Client: The target is a nucleotidyltransferase from Bacillus. What does the site look like where this 79-residue minibinder sits?

Target sequence: MLTSEMILNKLEENISTLKEFEVESIGIFGSHARNEAREDSDIDMVVRFKEGKKNFKRFMGLEQFVEELFLKEVDLVSEENVKPEILPYMRKDVKYVKGLQDNI

Starting binder: QLPEKLVVKQVIKDDDGDVFLKLRDPETGERYLALQDPDDKFDEGETLPVVSAERDGNTLHLRLPGAPRPYTAYRVRAQ

Folding the sequences together gives this model.
Amino acid sequence: MLTSEMILNKLEENISTLKEFEVESIGIFGSHARNEAREDSDIDMVVRFKEGKKNFKRFMGLEQFVEELFLKEVDLVSEENVKPEILPYMRKDVKYVKGLQDNI
Amino acid sequence: QLPEKLVVKQVIKDDDGDVFLKLRDPETGERYLALQDPDDKFDEGETLPVVSAERDGNTLHLRLPGAPRPYTAYRVRAQ
């Protein structure tokens, strides 16, 4: 069973790849972030790309990468596309990968 | 194996103003990404019956009900 710590550590081990996808920030939320996930739960991830860098191919490649990394379904959502009514709940749970923002 | 229906898991707007869809075959768990036709507007959670499908490598050419043009859907993870 994947814990939030295991997911974040694995993503942190792959920081260089995340940077190649132009990821500014990426995190987990929902049941995996709360360590309440079931074995058949999808991993909920939220991503922000660097300004002007979100496109179909980059999103597709990133989603494929993270699903191969965990061998599980990943529900990748772009942060700017999260519905306003969901944002407060997501922000209470979300845990972001460290190391993508060098001292900024 | 060709999907008979696809669930719209996400609707995502990219920085160029295009909209793309994360789709899932509920029977097999296969997942796809497709650019939404500008004349269409699908909602998250919607189940789309597949009128017809043709596989071409890692892509599907799909006919969806009410859509004016076929969709090209790209498989996200190899099965």

Consultant: A target helix presents hydrophobic F56, F59 and M60, followed by E63, Q64 and E67. On one side is a loop containing G52 to N55, and on the other a stretch carrying acidic E73 and D75. The binder lays its strands across this surface. All structures and binding outcomes here are computed predictions, and none comes from an experiment. Each variant is built on the best design so far, the template, and compared with it.

Client: What does the binder replacement D14->E do?

Consultant: Predicted affinity decreases. D14, on the binder's first strand, rests against target K54 and N55. Glutamate keeps the charge but is longer, so it may fit poorly beside that loop, although the variant has no reliable placement to confirm this.

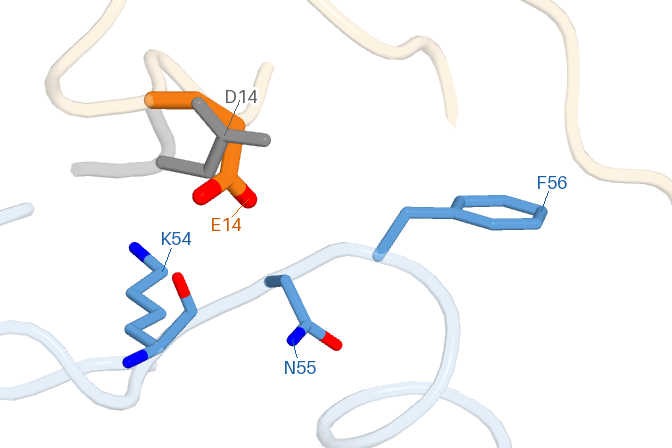
D14->E, with the old side chain in gray, the new one in orange, and target K54, N55 and F56 in blue. The close-ups each come from a single predicted structure, whose polar contacts are dashed; the description keeps to bonds found in a majority of the models.

Client: How about K22->R with R77->Q?

Consultant: The pair comes out behind in the prediction. From the second strand, binder K22 forms salt bridges with target E63 and D75 and a hydrogen bond to the target's V74 backbone, while binder R77 only grazes the site. The variant's position is uncertain. Arginine may be too bulky for the lysine's niche, but either replacement could be responsible.

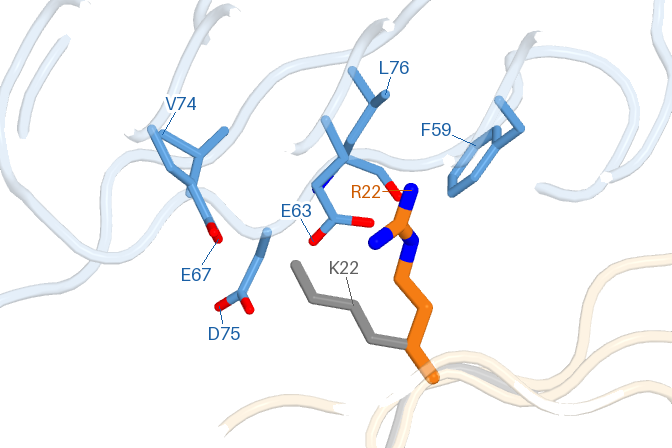
K22->R laid onto the template's pose, near target E63, V74 and D75.

Client: And K22->G with R31->Y?

Consultant: That combination is predicted to be deleterious. R31, on the binder's third strand, makes salt bridges with target E67 and E73. Both replacements remove a positive charge facing acidic residues, and glycine may also loosen the strand. These are inferences, since no dependable complex emerges.

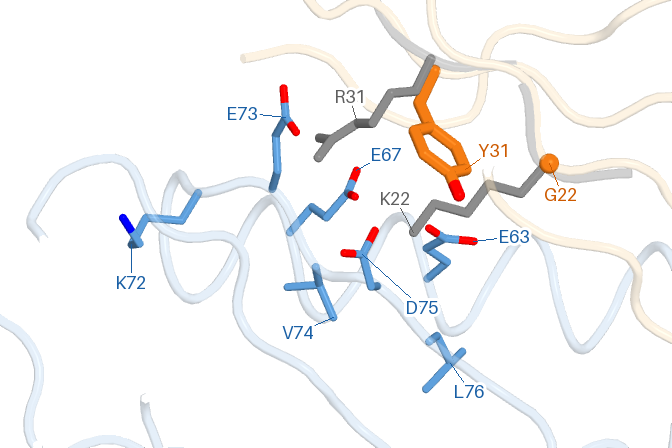
R31->Y and K22->G overlaid on the template's pose, with target E63, E67, E73 and D75.

Client: What happens with R31->E alone?

Consultant: It comes out behind in the prediction. The new contacts are unresolved, but a carboxylate would stand where arginine pairs with target E67 and E73, plausibly turning attraction into repulsion.

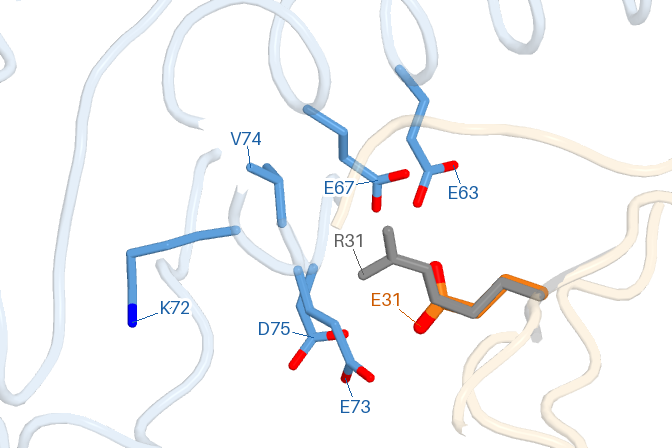
R31->E laid onto the template's pose, beside target E63, E67 and E73.

Client: What about D15->R with R31->V?

Consultant: Predicted affinity decreases, and the binder is not placed with confidence. In the template, binder loop residue D15 hydrogen-bonds to the backbone of target G52, K53 and K54. Arginine probably cannot copy that compact arrangement, and valine cannot form the salt bridges of binder R31. Their shares in the loss are unknown.

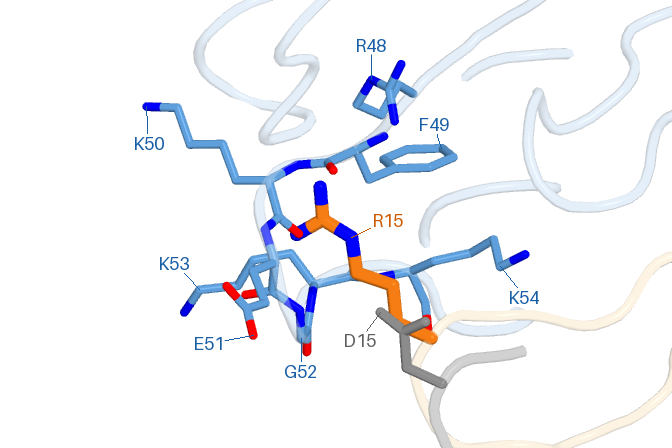
D15->R overlaid on the template's pose, by the target segment from R48 to K54.

Client: How does L35->I fare?

Consultant: It is predicted to be neutral, so the template keeps leucine. L35, on the third strand, touches target F56. A similarly sized hydrophobic residue might serve equally well, though this variant's geometry is too uncertain to show that.

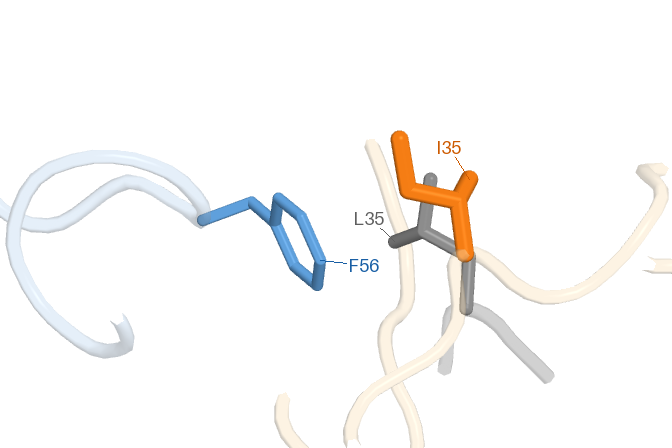
L35->I next to target F56.

Client: And L33->K together with R77->P?

Consultant: This variant is predicted to be deleterious. Binder L33 nestles among target F56, F59 and M60, where burying a lysine's charge would probably be costly. Proline could also constrain the binder's loop at 77, and there is no trustworthy structure to help distinguish the effects.

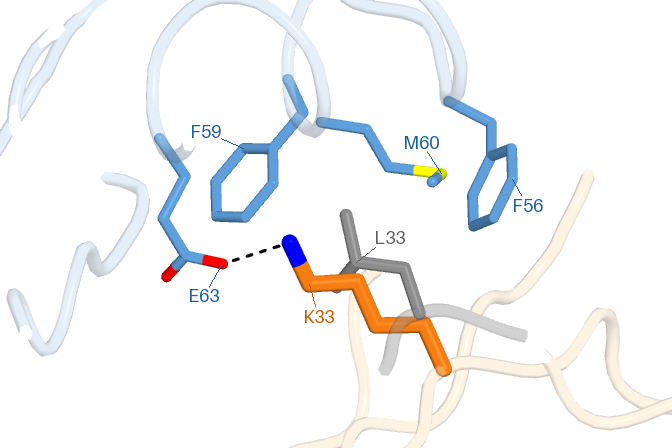
L33->K among target F56, F59, M60 and E63.

Client: What does D15->W give?

Consultant: A decrease in predicted affinity, with no well-defined binding position. Tryptophan is large and lacks the carboxylate suited to accepting hydrogen bonds from the target's G52 to K54 backbone. As the only replacement here, it suggests that the aspartate itself matters.

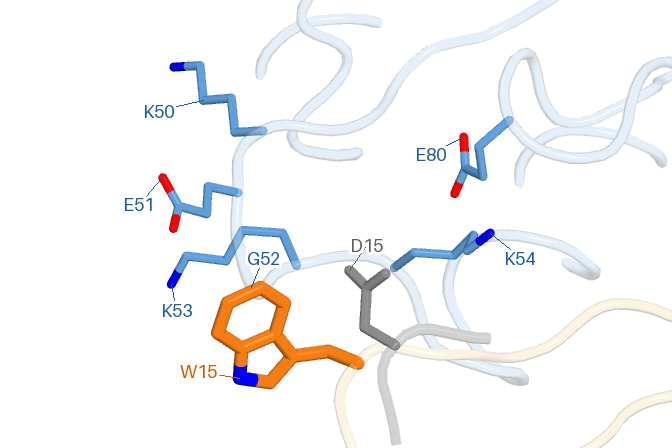
D15->W with target G52, K53, K54 and E80.

Client: How about R31->N with V51->T?

Consultant: Predicted affinity increases, and this variant becomes the template. Binder N31 hydrogen-bonds to target E73 in place of arginine's salt bridges, while position 51, on the fifth strand, has no steady target contact before or after. Elsewhere, the binder's V11 backbone gains a hydrogen bond to target N81, and binder I12 and F20 meet target K54 and N55, respectively. Binder D15 no longer sits near the like charge of target E80, but binder D14 loses its packing against target K54, and binder R24 its salt bridge to target E73. A small reseating may explain the gain, which cannot be assigned to either replacement.

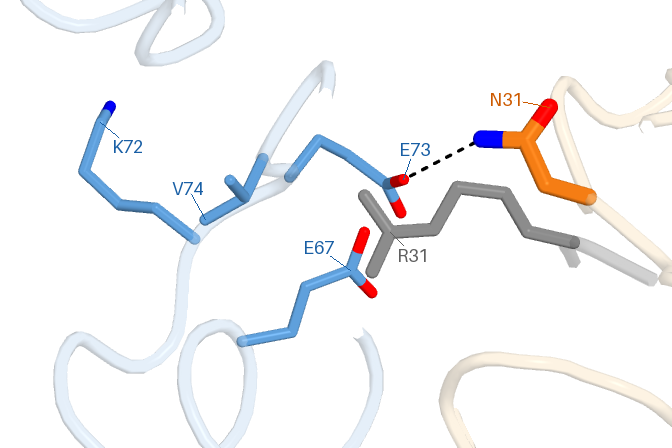
R31->N near target E67, K72, E73 and V74.

Client: What about L33->M with V76->I?

Consultant: The pair is predicted to be beneficial, and both carry forward. Binder M33 contacts target F56, F59 and M60 as leucine does, and loop residue I76, like valine, leans on target E63. The salt bridge from binder R24 to target E73 returns. Flexible methionine or larger isoleucine may fill the space better, but the largely unchanged contacts leave that open.

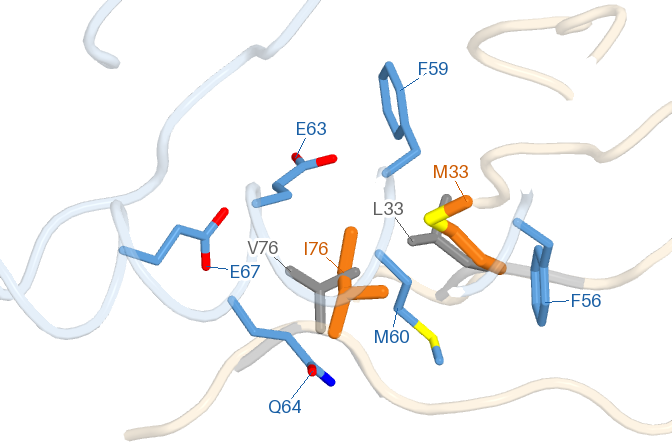
L33->M and V76->I with target F56, F59, M60 and E63.

Client: What if the replacement is N31->R?

Consultant: Predicted affinity is about the same, so N31 stays. Arginine exchanges the hydrogen bond to target E73 for salt bridges with target E63, E67 and E73. The cost of shedding water and immobilizing a long side chain may offset them. This also cautions against crediting asparagine alone for the earlier gain.

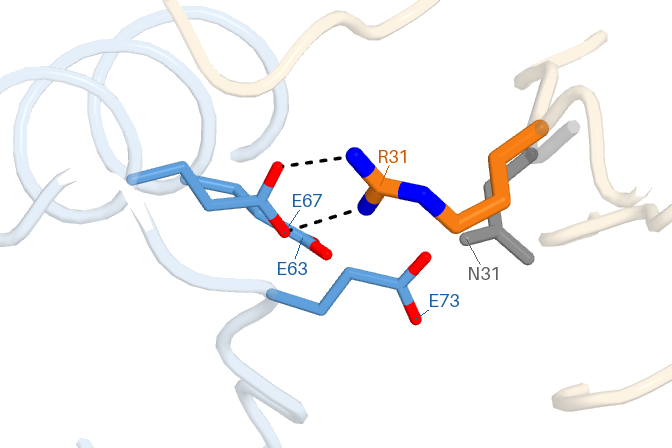
N31->R facing target E63, E67 and E73.

Client: And I12->A?

Consultant: That variant comes out behind in the prediction. I12 reaches from the binder's first strand to target F59, whereas alanine merely brushes target N81. Binder D14 regains target K54, and binder F20 loses target N55. The likely cost is reduced hydrophobic cover over the target's F59 ring.

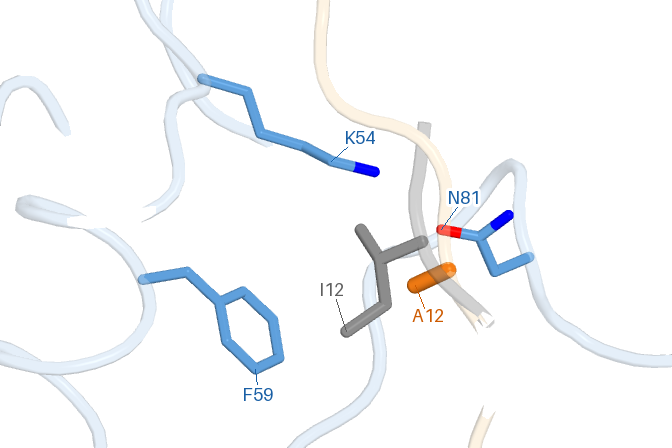
I12->A with target K54, F59 and N81.

Client: How does M33->K with I76->V do?

Consultant: Predicted affinity decreases sharply, and no reliable arrangement is found. Valine at binder position 76, beside target E63, is tolerated in earlier templates, so suspicion falls on the lysine. As with L33->K, it would push a charge against target F56, F59 and M60, although neither variant isolates it.

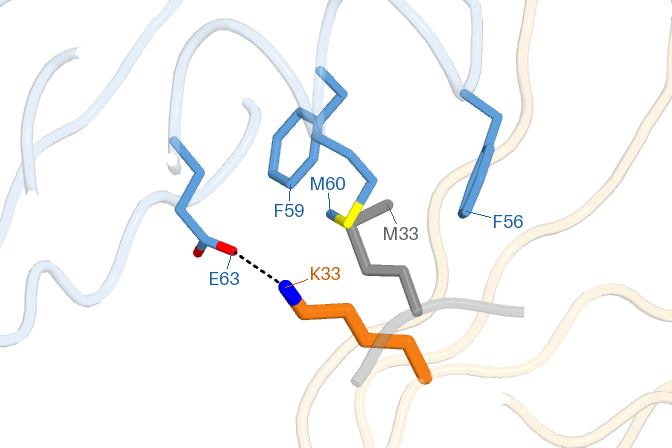
M33->K beside target F56, F59, M60 and E63.

Client: What about A34->G with L35->F?

Consultant: The prediction puts it level with the template, which stays unchanged. Binder position 34 hardly reaches target F56 either way, and F35 lies against that ring as leucine does. A backbone hydrogen bond to target Q64 shifts from binder R75 to I76. The larger side chain finds no new partner, which may explain the tie.

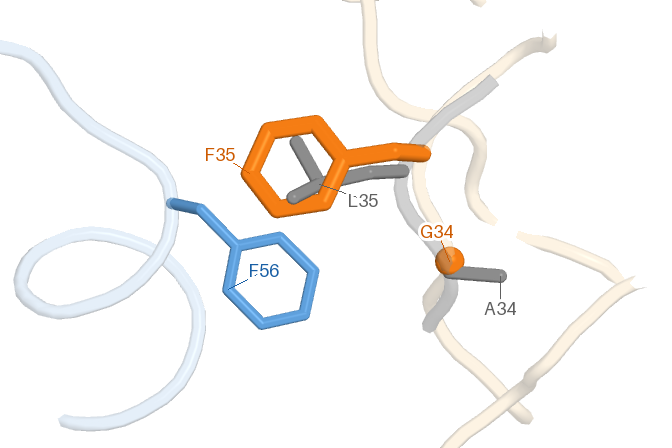
L35->F and A34->G by target F56.

Client: And K22->R with L35->H?

Consultant: It comes out far behind in the prediction, with its contacts undetermined. Template K22 bridges target E63 and D75 and now hydrogen-bonds to the target's L76 backbone. Arginine may again fit badly there, while histidine brings polarity against target F56. Either or both could contribute.

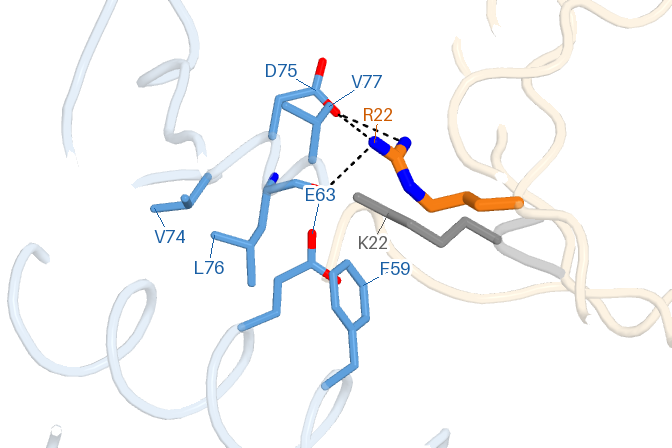
K22->R near target F59, E63, D75 and L76.

Client: What does F20->I do?

Consultant: Predicted affinity increases, so I20 joins the template. On the binder's second strand, phenylalanine touches target N55, F56 and F59, while isoleucine touches only F56. However, binder D14 gains packing against target K54, and binder M33 against target E63. A smaller, strand-favoring side chain may let the surrounding surfaces settle closer.

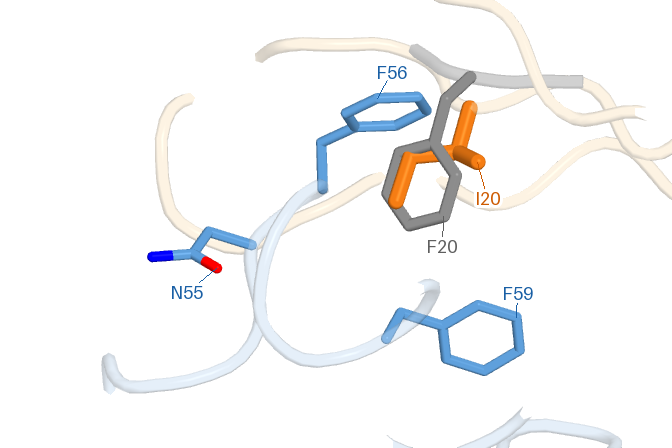
F20->I with target N55, F56 and F59.

Client: How about K13->L with D16->I?

Consultant: Together they are predicted to be strongly deleterious. Binder position 13 keeps its backbone hydrogen bond to target K54, and loop position 16 only skims the target before and after, so the contacts do not explain the loss. Exchanging charged residues for greasy ones might disturb the turn carrying binder D15.

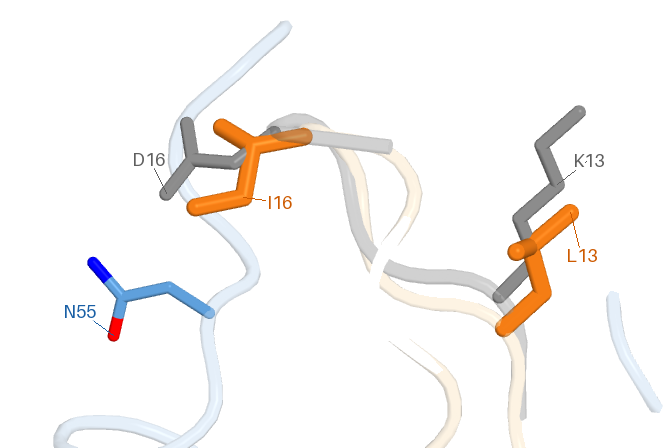
K13->L and D16->I near target N55.

Client: And H61->Y with R75->L?

Consultant: This variant comes out ahead in the prediction, and both replacements are kept. Binder position 61, on the sixth strand, has no lasting target contact with either residue. Position 75, on the seventh, retains its backbone hydrogen bond to target Q64. Binder I20 now reaches target F59, binder I76 reaches target E67, and binder K22 switches its backbone partner from target L76 to V74. The benefit seems indirect, and neither replacement can be singled out.

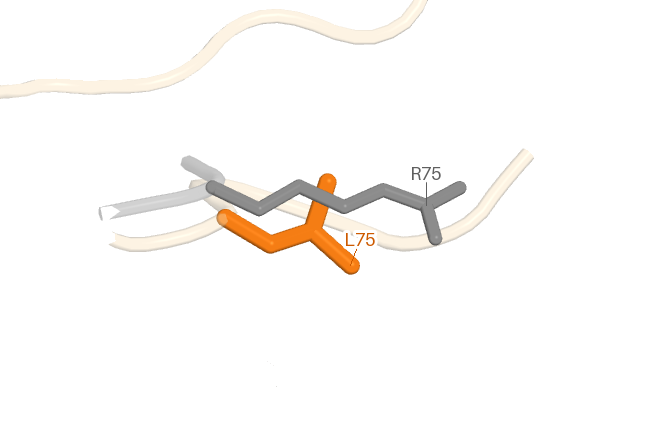
R75->L, with no target residue close enough to be drawn.

Client: Which design is best overall?

Consultant: That last template, which comes out far ahead of the start in the prediction and has a confidently modelled interface. It carries F20->I, R31->N, L33->M, V51->T, H61->Y, R75->L and V76->I.

Final binder: QLPEKLVVKQVIKDDDGDVILKLRDPETGENYMALQDPDDKFDEGETLPVTSAERDGNTLYLRLPGAPRPYTAYLIRAQ

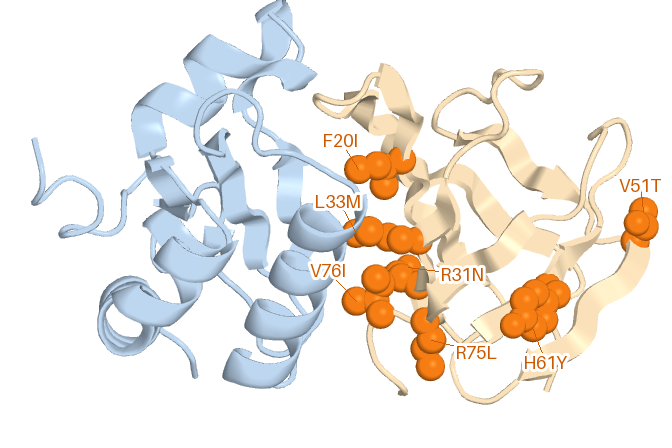
The whole final complex, with the target pale blue, the binder pale orange and side chains that differ from the start as orange spheres.

Client: So what does this target want from a binder?

Consultant: The predictions favor hydrophobic cover over target F56, F59 and M60, supplied by binder I12, I20, M33, L35 and Y74. Fit appears to matter more than bulk: isoleucine is preferred to alanine at 12 and to phenylalanine at 20, while 35 seems to tolerate other hydrophobic residues.

Around that patch, they favor short aspartates at binder positions 14 and 15 against the target's G52 to N55 loop, and lysine at 22 between target E63 and D75. Binder R24 and N31 engage target E73, with arginine about as good at 31. Binder I76 and R77 lie along the helix near target E67.

The predictions argue against an acid at binder position 31, glutamate at 14 and a bulky residue at 15. With less certainty, because the replacements come in pairs, they also disfavor lysine at 33, arginine or glycine at 22, histidine at 35, and hydrophobic residues at 13 and 16 together.